A phenylalanine on a strand near the N-terminus, next to two lysine-bearing helices, marks the site that a nanobody (VHH) is designed to cover on a bacterial plasmid stabilization system protein. All structures and outcomes here come from computation, not measurement, and real binding may differ.

Target sequence: MKTIFKKSFAGDLKKRKNDSDFTQRVKEVIQEVEKAENILDITDLKKLTNENIYYRIRTGNFRIGIKIVSVESETAVVFVRALHRKDIYRKFP

Starting nanobody: QVQLQESGGGLVQPGGSLRLSCAASGFKSDDLTYRWYRQAPGEEREFVAFIYFFPGYTNYADSVKGRFTISRDNGKNTLYLQMNSLKPEDTAVYFCVAEHVDSPPSWGQGTQVTVSS

The predicted pose of the binder on its target:
Amino acid sequence: MKTIFKKSFAGDLKKRKNDSDFTQRVKEVIQEVEKAENILDITDLKKLTNENIYYRIRTGNFRIGIKIVSVESETAVVFVRALHRKDIYRKFP
Amino acid sequence: QVQLQESGGGLVQPGGSLRLSCAASGFKSDDLTYRWYRQAPGEEREFVAFIYFFPGYTNYADSVKGRFTISRDNGKNTLYLQMNSLKPEDTAVYFCVAEHVDSPPSWGQGTQVTVSS
Repeated sequence: MKTIFKKSFAGDLKKRKNDSDFTQRVKEVIQEVEKAENILDITDLKKLTNENIYYRIRTGNFRIGIKIVSVESETAVVFVRALHRKDIYRKFP
Repeated sequence: QVQLQESGGGLVQPGGSLRLSCAASGFKSDDLTYRWYRQAPGEEREFVAFIYFFPGYTNYADSVKGRFTISRDNGKNTLYLQMNSLKPEDTAVYFCVAEHVDSPPSWGQGTQVTVSS
């Protein structure tokens, strides 16, 4: 699937650029999403209760908040946040 | 709208190298993602490479891994594609693309790369 990255996601990654476990886990999630043909094939995906377009992906102690959009009749995954599990539901969406 | 202009294409012999550039101008793009695509005559466009602005966040089509290197100059809003060990099957028009969050992609005009004896 096509991937798009928000400035907020870039900011989250910058805060933890020296955390090799975080950096590696985020890279693996991005690669998995790019290779997937359907959003439902993503490992450890959870739909947020009130929105079909907002999901989070679990990776270790971190959560990656995503938004699903349609761009020219093609599904795209917008990476919005990459946060510790304790922070994701307070700050995402 | 962001405007993209590719350059650096040309004719090169098999095993040669080229460096493509993509200059981004116009509206700044905090929520944009940049990619290289290519399209041979009569073919659909093919993904080539993508970079996310931190080092180590790159991805390549299997056909170009180990031969092509994508990079970005954050100070100049310029995307690069270093193409080494070029093969005849790399012959295509190469496009720089800006992917938008909620709008259609912005495409450059393309630059022709021809790998031939």

Numbering runs sequentially along each chain, without an antibody scheme. Swaps are always in the nanobody, and each round is compared with the parent, the best design so far. At the start, the nanobody's T33, F50 and Y52 surround the target's F5. CDR2 extends over the helices, while CDR1 and CDR3 meet the target's N-terminal segment.

Round 1 tries N59→D, and predicted affinity decreases sharply. In the parent, N59 of CDR2 hydrogen bonds to the target's E34; the variant has no reliable pose. Aspartate probably fits badly because it replaces a hydrogen bond donor with a negative charge beside a glutamate. The parent is kept.

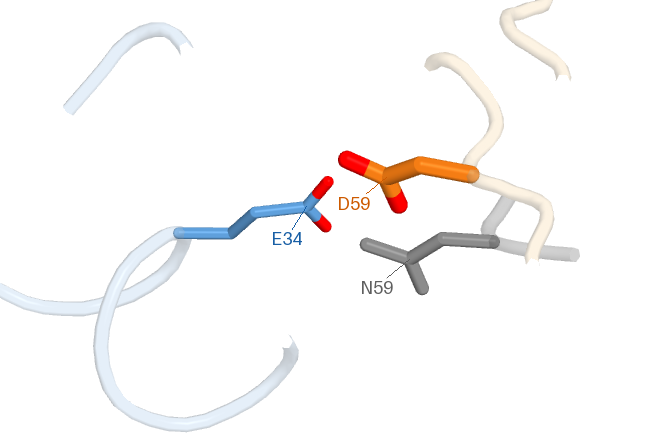
N59→D beside target E34, with the old side chain in gray, the new one in orange and the target's residues in blue. In every panel, a dashed line is a polar contact in that particular model; the text counts only contacts that most of the models share.

In round 2, P55→I + V101→L is favored by the calculation and becomes the parent. P55 in CDR2 has no lasting contact, whereas I55 lies against the target's L13, T23 and K27 and hydrogen bonds to K27 through its backbone. In CDR3, position 101 moves from the target's I4 to K6 and V78. Added nonpolar contact is a plausible cause, but the pose also shifts, and neither swap can be credited alone.

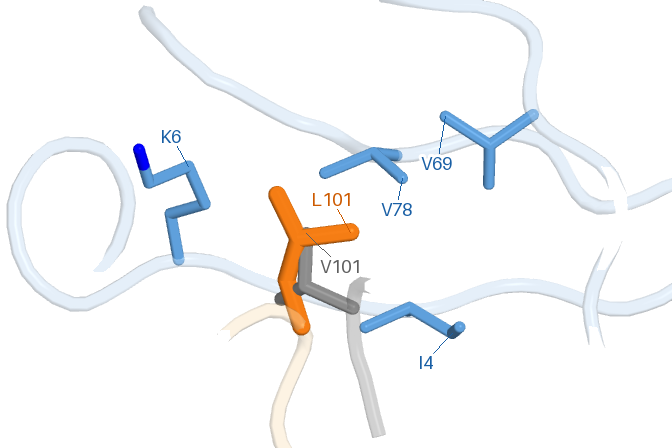
V101→L with target I4, K6, V69 and V78.

Round 3 makes F54→L, which brings a large increase in predicted affinity. The CDR2 phenylalanine touches the target's A10 and K14; leucine keeps both and also reaches L13. The nanobody's D31 gains a salt bridge to K14, and L101 leaves the target's V78 and meets F5 and K7. The compact, branched side chain appears to seat better on this helix than a ring does. L54 is carried forward.

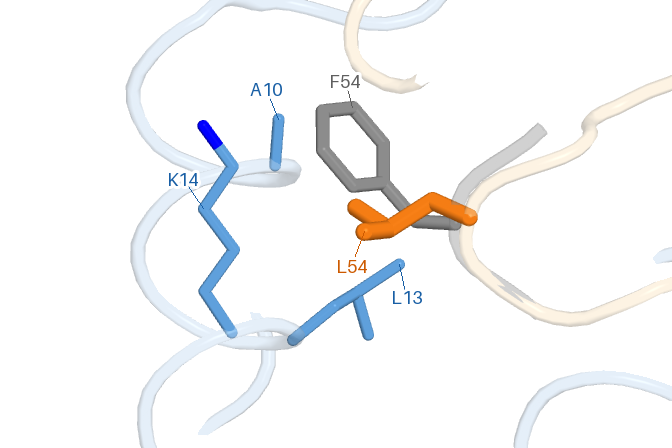
F54→L with target A10, L13 and K14.

With D31→E + Y52→F + Y57→A in round 4, predicted affinity increases. The longer E31 of CDR1 keeps the salt bridge to the target's K14 and now rests against A10 and K14. F52 retains the target's F5 but gives up F9 and L13, while A57 retains I30 and Q31 but loses K27 and E34. The nanobody's R35 pairs with E34, I55 reaches V26, and the T58 backbone bonds to Q31. Trimming the tyrosines may let their neighbors settle closer. All three swaps enter the parent.

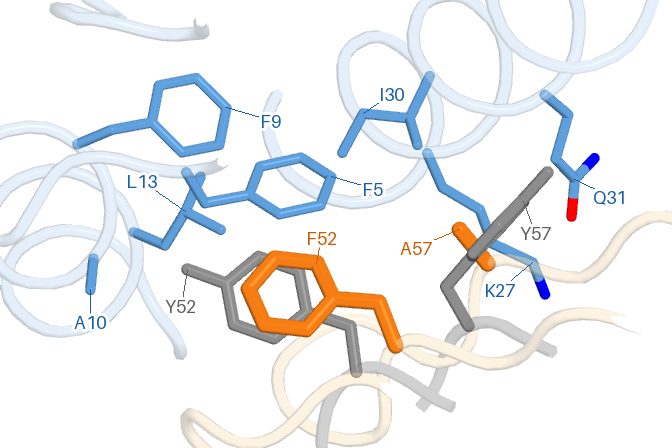
Y57→A and Y52→F with target F5, F9, A10, L13, K27, I30 and Q31.

The calculation favors round 5, F53→V + G56→D + E99→Q + D102→E, and the set is carried forward. Positions 53 and 56 have little or no contact before or after. Q99 loses the salt bridge to the target's K2. E102 in CDR3 keeps the one to K6 and trades a backbone hydrogen bond with F5 for contact with I4. Elsewhere, the nanobody's D30 and E31 gain salt bridges to K14 and K7, respectively, and F52 reaches the target's I30. These indirect gains may matter, since the swapped residues' own contacts do not explain the result.

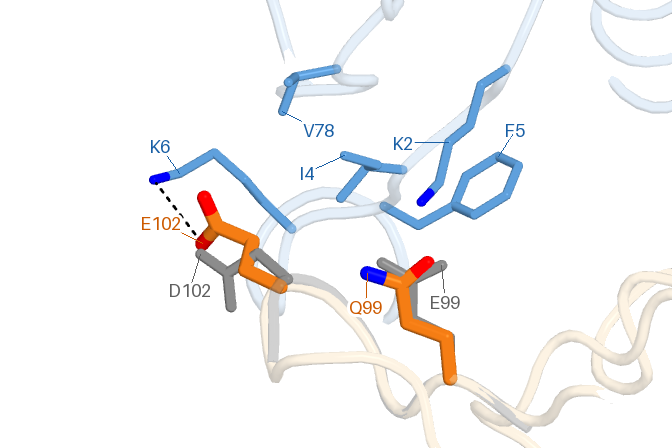
D102→E and E99→Q with target K2, I4, F5, K6 and V78.

Round 6, L54→V + N59→R + Q99→W, is strongly disfavored by the calculation, so the parent stays. The shorter V54 no longer reaches the target's A10. R59 forms a salt bridge with E34 but loses asparagine's hydrogen bonds to that residue's side chain and backbone, and W99 leans on K2. The nanobody's E31 also loses its salt bridge to K7. A new charge pair evidently does not offset the combined losses.

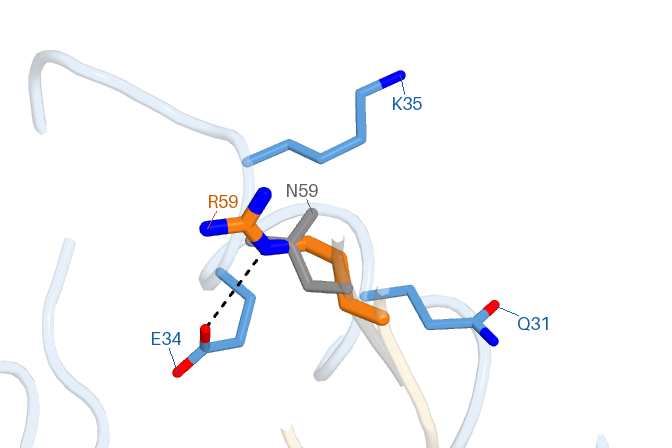
N59→R with target Q31, E34 and K35.

For E102→R in round 7, predicted affinity falls steeply. Glutamate touches the target's I4 and pairs with K6, whereas arginine holds no stable contact. The nanobody's E31 loses its bridge to K7 as well. Reversing the charge beside two lysines likely turns attraction into repulsion, and E102 remains.

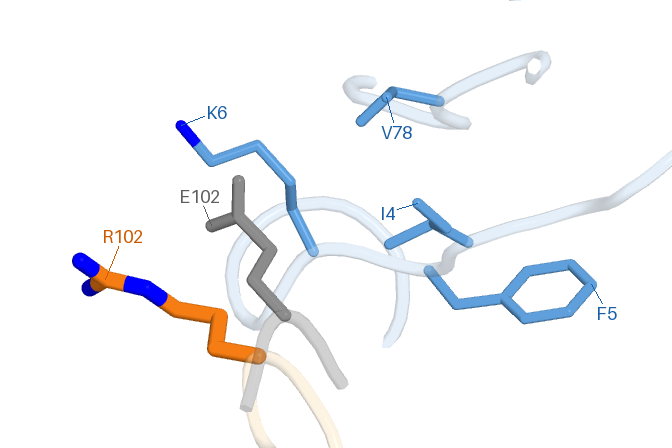
E102→R with target I4, F5, K6 and V78.

Round 8 combines F50→M + F52→E, and the calculation disfavors it by a wide margin. Both CDR2 rings of the parent lie against the target's F5. M50 keeps only E34, and E52 still touches F5 but loses the target's I30. Removing both rings and putting a carboxylate against a hydrophobic patch is probably costly. The pair is dropped.

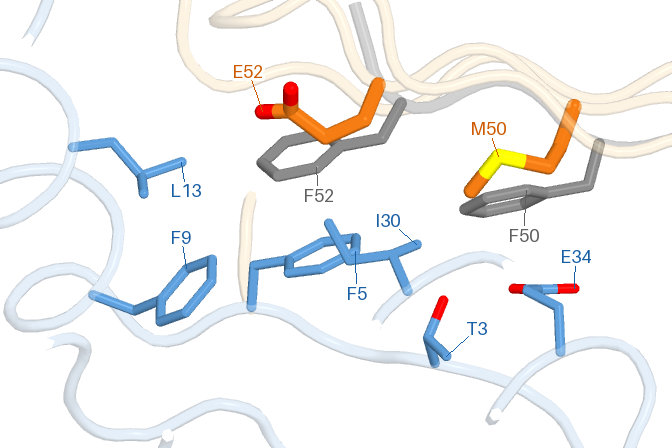
F50→M and F52→E with target T3, F5, F9, L13, I30 and E34.

In round 9, E102→D leaves predicted affinity essentially unchanged. Aspartate keeps the salt bridge to the target's K6 and exchanges the I4 contact for the earlier backbone hydrogen bond with F5. Together with round 7, this suggests that charge matters more than length here. The parent retains E102.

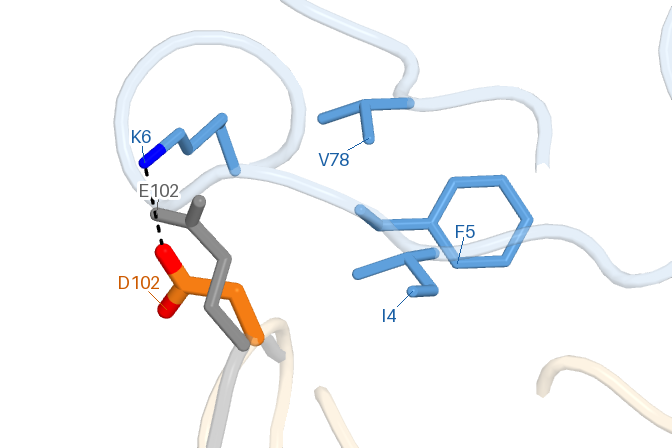
E102→D with target I4, F5, K6 and V78.

T33→F + L54→Y + N59→S, in round 10, produces a large decrease in predicted affinity. F33 in CDR1 adds the target's I30 to its F5 contact, but Y54 loses L13, and S59 leaves E34 and K35 for K27 and Q31. The pose shifts, and the nanobody's D30 and E31 lose their bridges to K14 and K7, respectively. The extra bulk may displace the loops, though the swaps are not separated. None is kept.

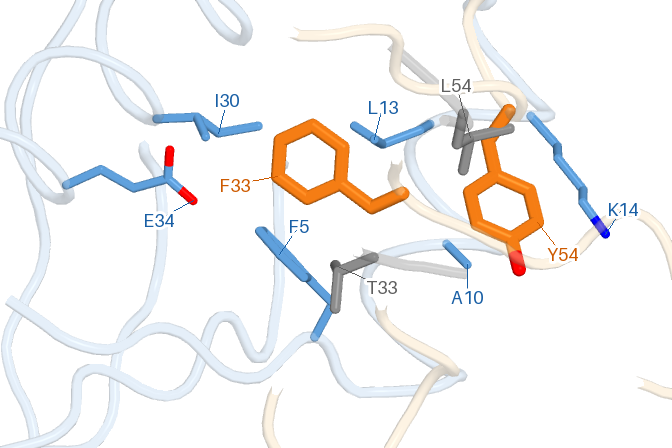
L54→Y and T33→F with target F5, A10, L13, K14, I30 and E34.

Round 11 tests L101→I, which is disfavored by the calculation. Isoleucine keeps leucine's contacts with the target's F5 and K7 and adds K6. However, the neighboring E102 loses I4 and its salt bridge to K6, and bonds to the K7 backbone instead. Branching nearer the main chain may reposition CDR3 at the expense of that charge pair. L101 stays.

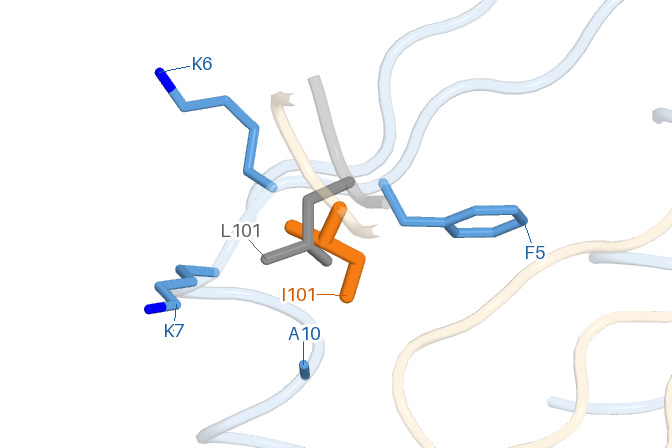
L101→I with target F5, K6, K7 and A10.

In round 12, E31→P + F52→Y + L54→V + I55→F lowers predicted affinity greatly and is discarded. No dependable pose emerges, so new contacts cannot be assigned. Proline removes the charge that pairs with the target's K7 and K14, and the other swaps reshape the surface covering F5, L13 and V26. Any of these could contribute.

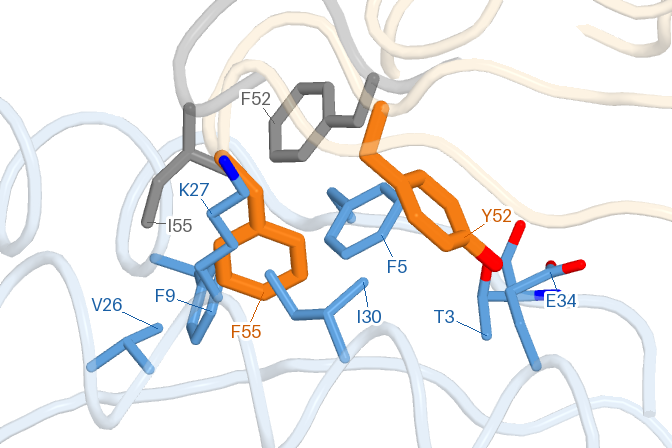
I55→F and Y52→Y's replacement of F52 (F52→Y), with the variant laid onto the parent's pose, near target T3, F5, F9, V26, K27, I30 and E34.

The calculation strongly disfavors round 13, D30→N + F50→Y + A57→L + L101→R. Y50 adds a hydrogen bond to the target's E34, and L57 spreads from I30 onto K27 and Q31. But N30 loses the salt bridge to the target's K14, and R101 leaves F5 and puts a positive charge near K7. The nanobody's E31 and R35 also lose their bridges to K7 and E34. Poorer charge matching seems to outweigh the added contact, and the parent stands.

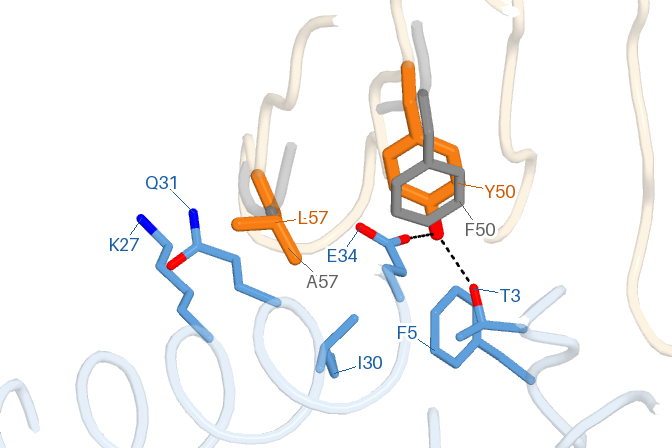
F50→Y and A57→L with target T3, F5, K27, I30, Q31 and E34.

Predicted affinity decreases in round 14, with S29→I + E31→D + S103→G. Positions 29 and 103 stay clear of the target. D31 still pairs with the target's K14 but no longer reaches K7 or A10, and the nanobody's D30 loses its own bridge to K14. Glutamate's length may be useful for spanning the two lysines, although this round does not isolate it. The parent is unchanged.

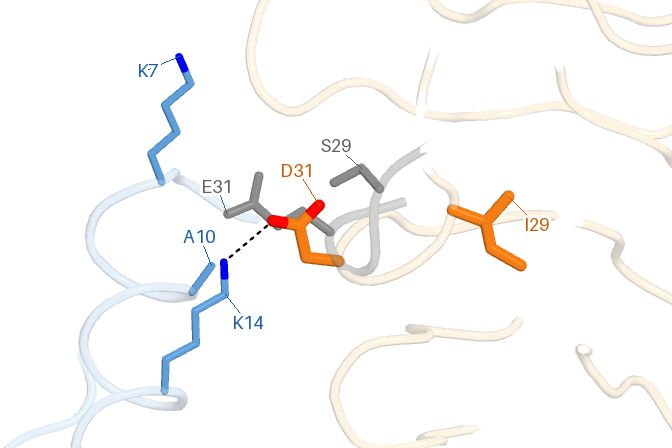
E31→D and S29→I with target K7, A10 and K14.

Round 15 introduces R35→K + I55→R + D56→N + N59→P, and predicted affinity drops sharply. The variant cannot be placed with confidence. In the parent, R35 links the target's T3 and E34, I55 covers L13 and V26, and N59 bonds to E34. Lysine offers fewer hydrogen bond donors than arginine, proline offers none, and R55 would bring positive charge near the target's K27, so several causes are possible. The set is dropped.

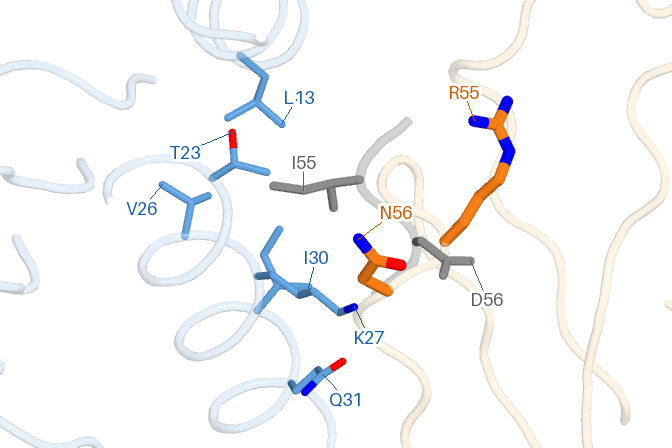
I55→R and D56→N, with the variant laid onto the parent's pose, near target L13, T23, V26, K27, I30 and Q31.

Round 16, F50→A + F52→L + L54→Y + L101→I, is heavily disfavored by the calculation and is not kept. The pose is again uncertain. Three of the replaced residues touch the target's F5 in the parent, and L54 covers L13. Loss of both rings echoes round 8, and I101 is already disfavored on its own.

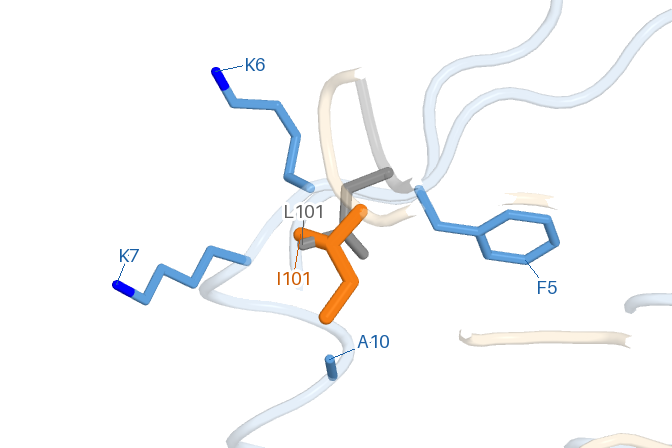
L101→I with target F5, K6, K7 and A10.

With E31→V + F52→I in round 17, predicted affinity is lower. V31 gives up the contacts with the target's K7, A10 and K14, and I52 moves from F5 and I30 to K27. In the shifted pose, the nanobody's L32 meets the target's F5 and F9, while T33 loses F5 and D30 loses K14. The new arrangement seems to compensate only in part, and the parent is retained.

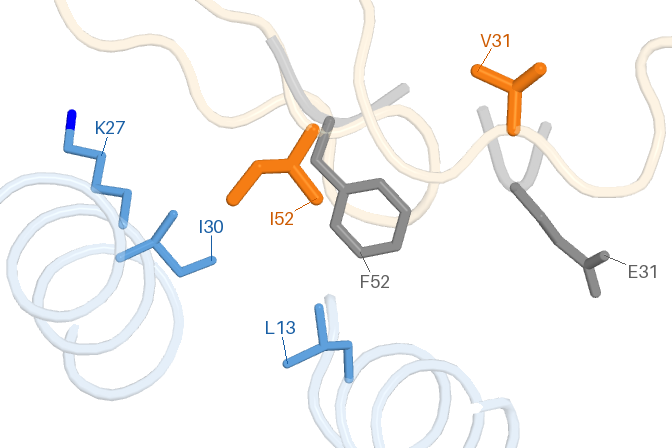
F52→I and E31→V, with the old binder laid onto the new pose, near target L13, K27 and I30.

In round 18, D30→I + R35→H + I55→M + P105→S causes a large fall in predicted affinity. The nanobody's position 30 loses its salt bridge to the target's K14. H35 only grazes E34 and no longer bonds to T3. M55 keeps L13, T23 and V26 but loses K27, and position 105 stays out of contact. The nanobody's N59 also loses its hydrogen bonds to E34. The missing polar links are the likeliest cause, and the swaps are not kept.

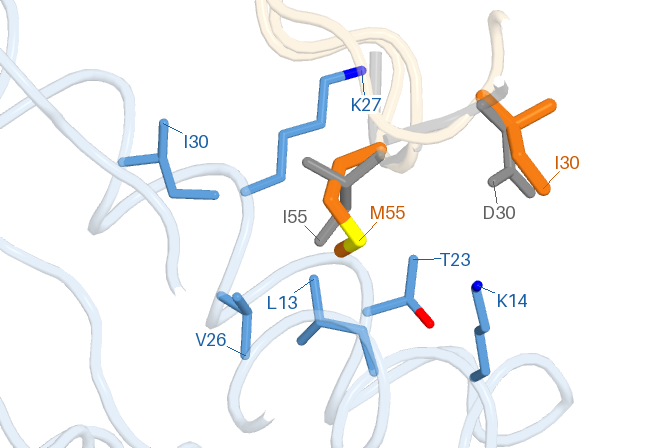
I55→M and D30→I with target L13, K14, T23, V26, K27 and I30.

The best design is the parent from round 5, which carries the swaps of rounds 2 to 5. Its modelled interface is confident, and its predicted affinity is far above that of the start.

Final nanobody: QVQLQESGGGLVQPGGSLRLSCAASGFKSDELTYRWYRQAPGEEREFVAFIFVLIDATNYADSVKGRFTISRDNGKNTLYLQMNSLKPEDTAVYFCVAQHLESPPSWGQGTQVTVSS

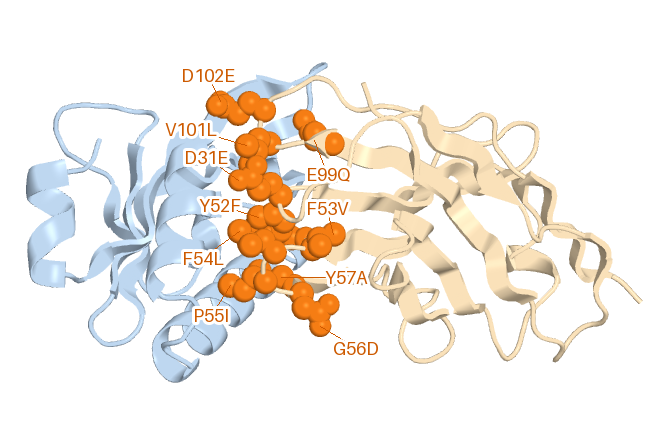
The whole final complex, with the target in pale blue, the nanobody in pale orange and side chains that differ from the start as orange spheres.

The predictions favor a hydrophobic center bordered by matched charges. The target's F5 is enclosed by the nanobody's T33, F50, F52 and L101, with leucine preferred to isoleucine at 101. The helical face around the target's L13 and V26 suits aliphatic residues, with leucine clearly preferred to phenylalanine at 54 and isoleucine accompanying a gain at 55. A small alanine at 57 suffices beside the target's I30. The target's K6, K7 and K14 call for acids: aspartate at 30, glutamate at 31 and either at 102. Its T3 and E34 are served by hydrogen bond donors, R35 for both and N59 for E34.

Single swaps argue most clearly against an acid at 59 and a positive charge at 102. With less certainty, because the swaps come in groups, the predictions also disfavor removing the rings at 50 and 52, neutralizing 30 or 31, replacing R35, and putting a positive charge at 55 or 101.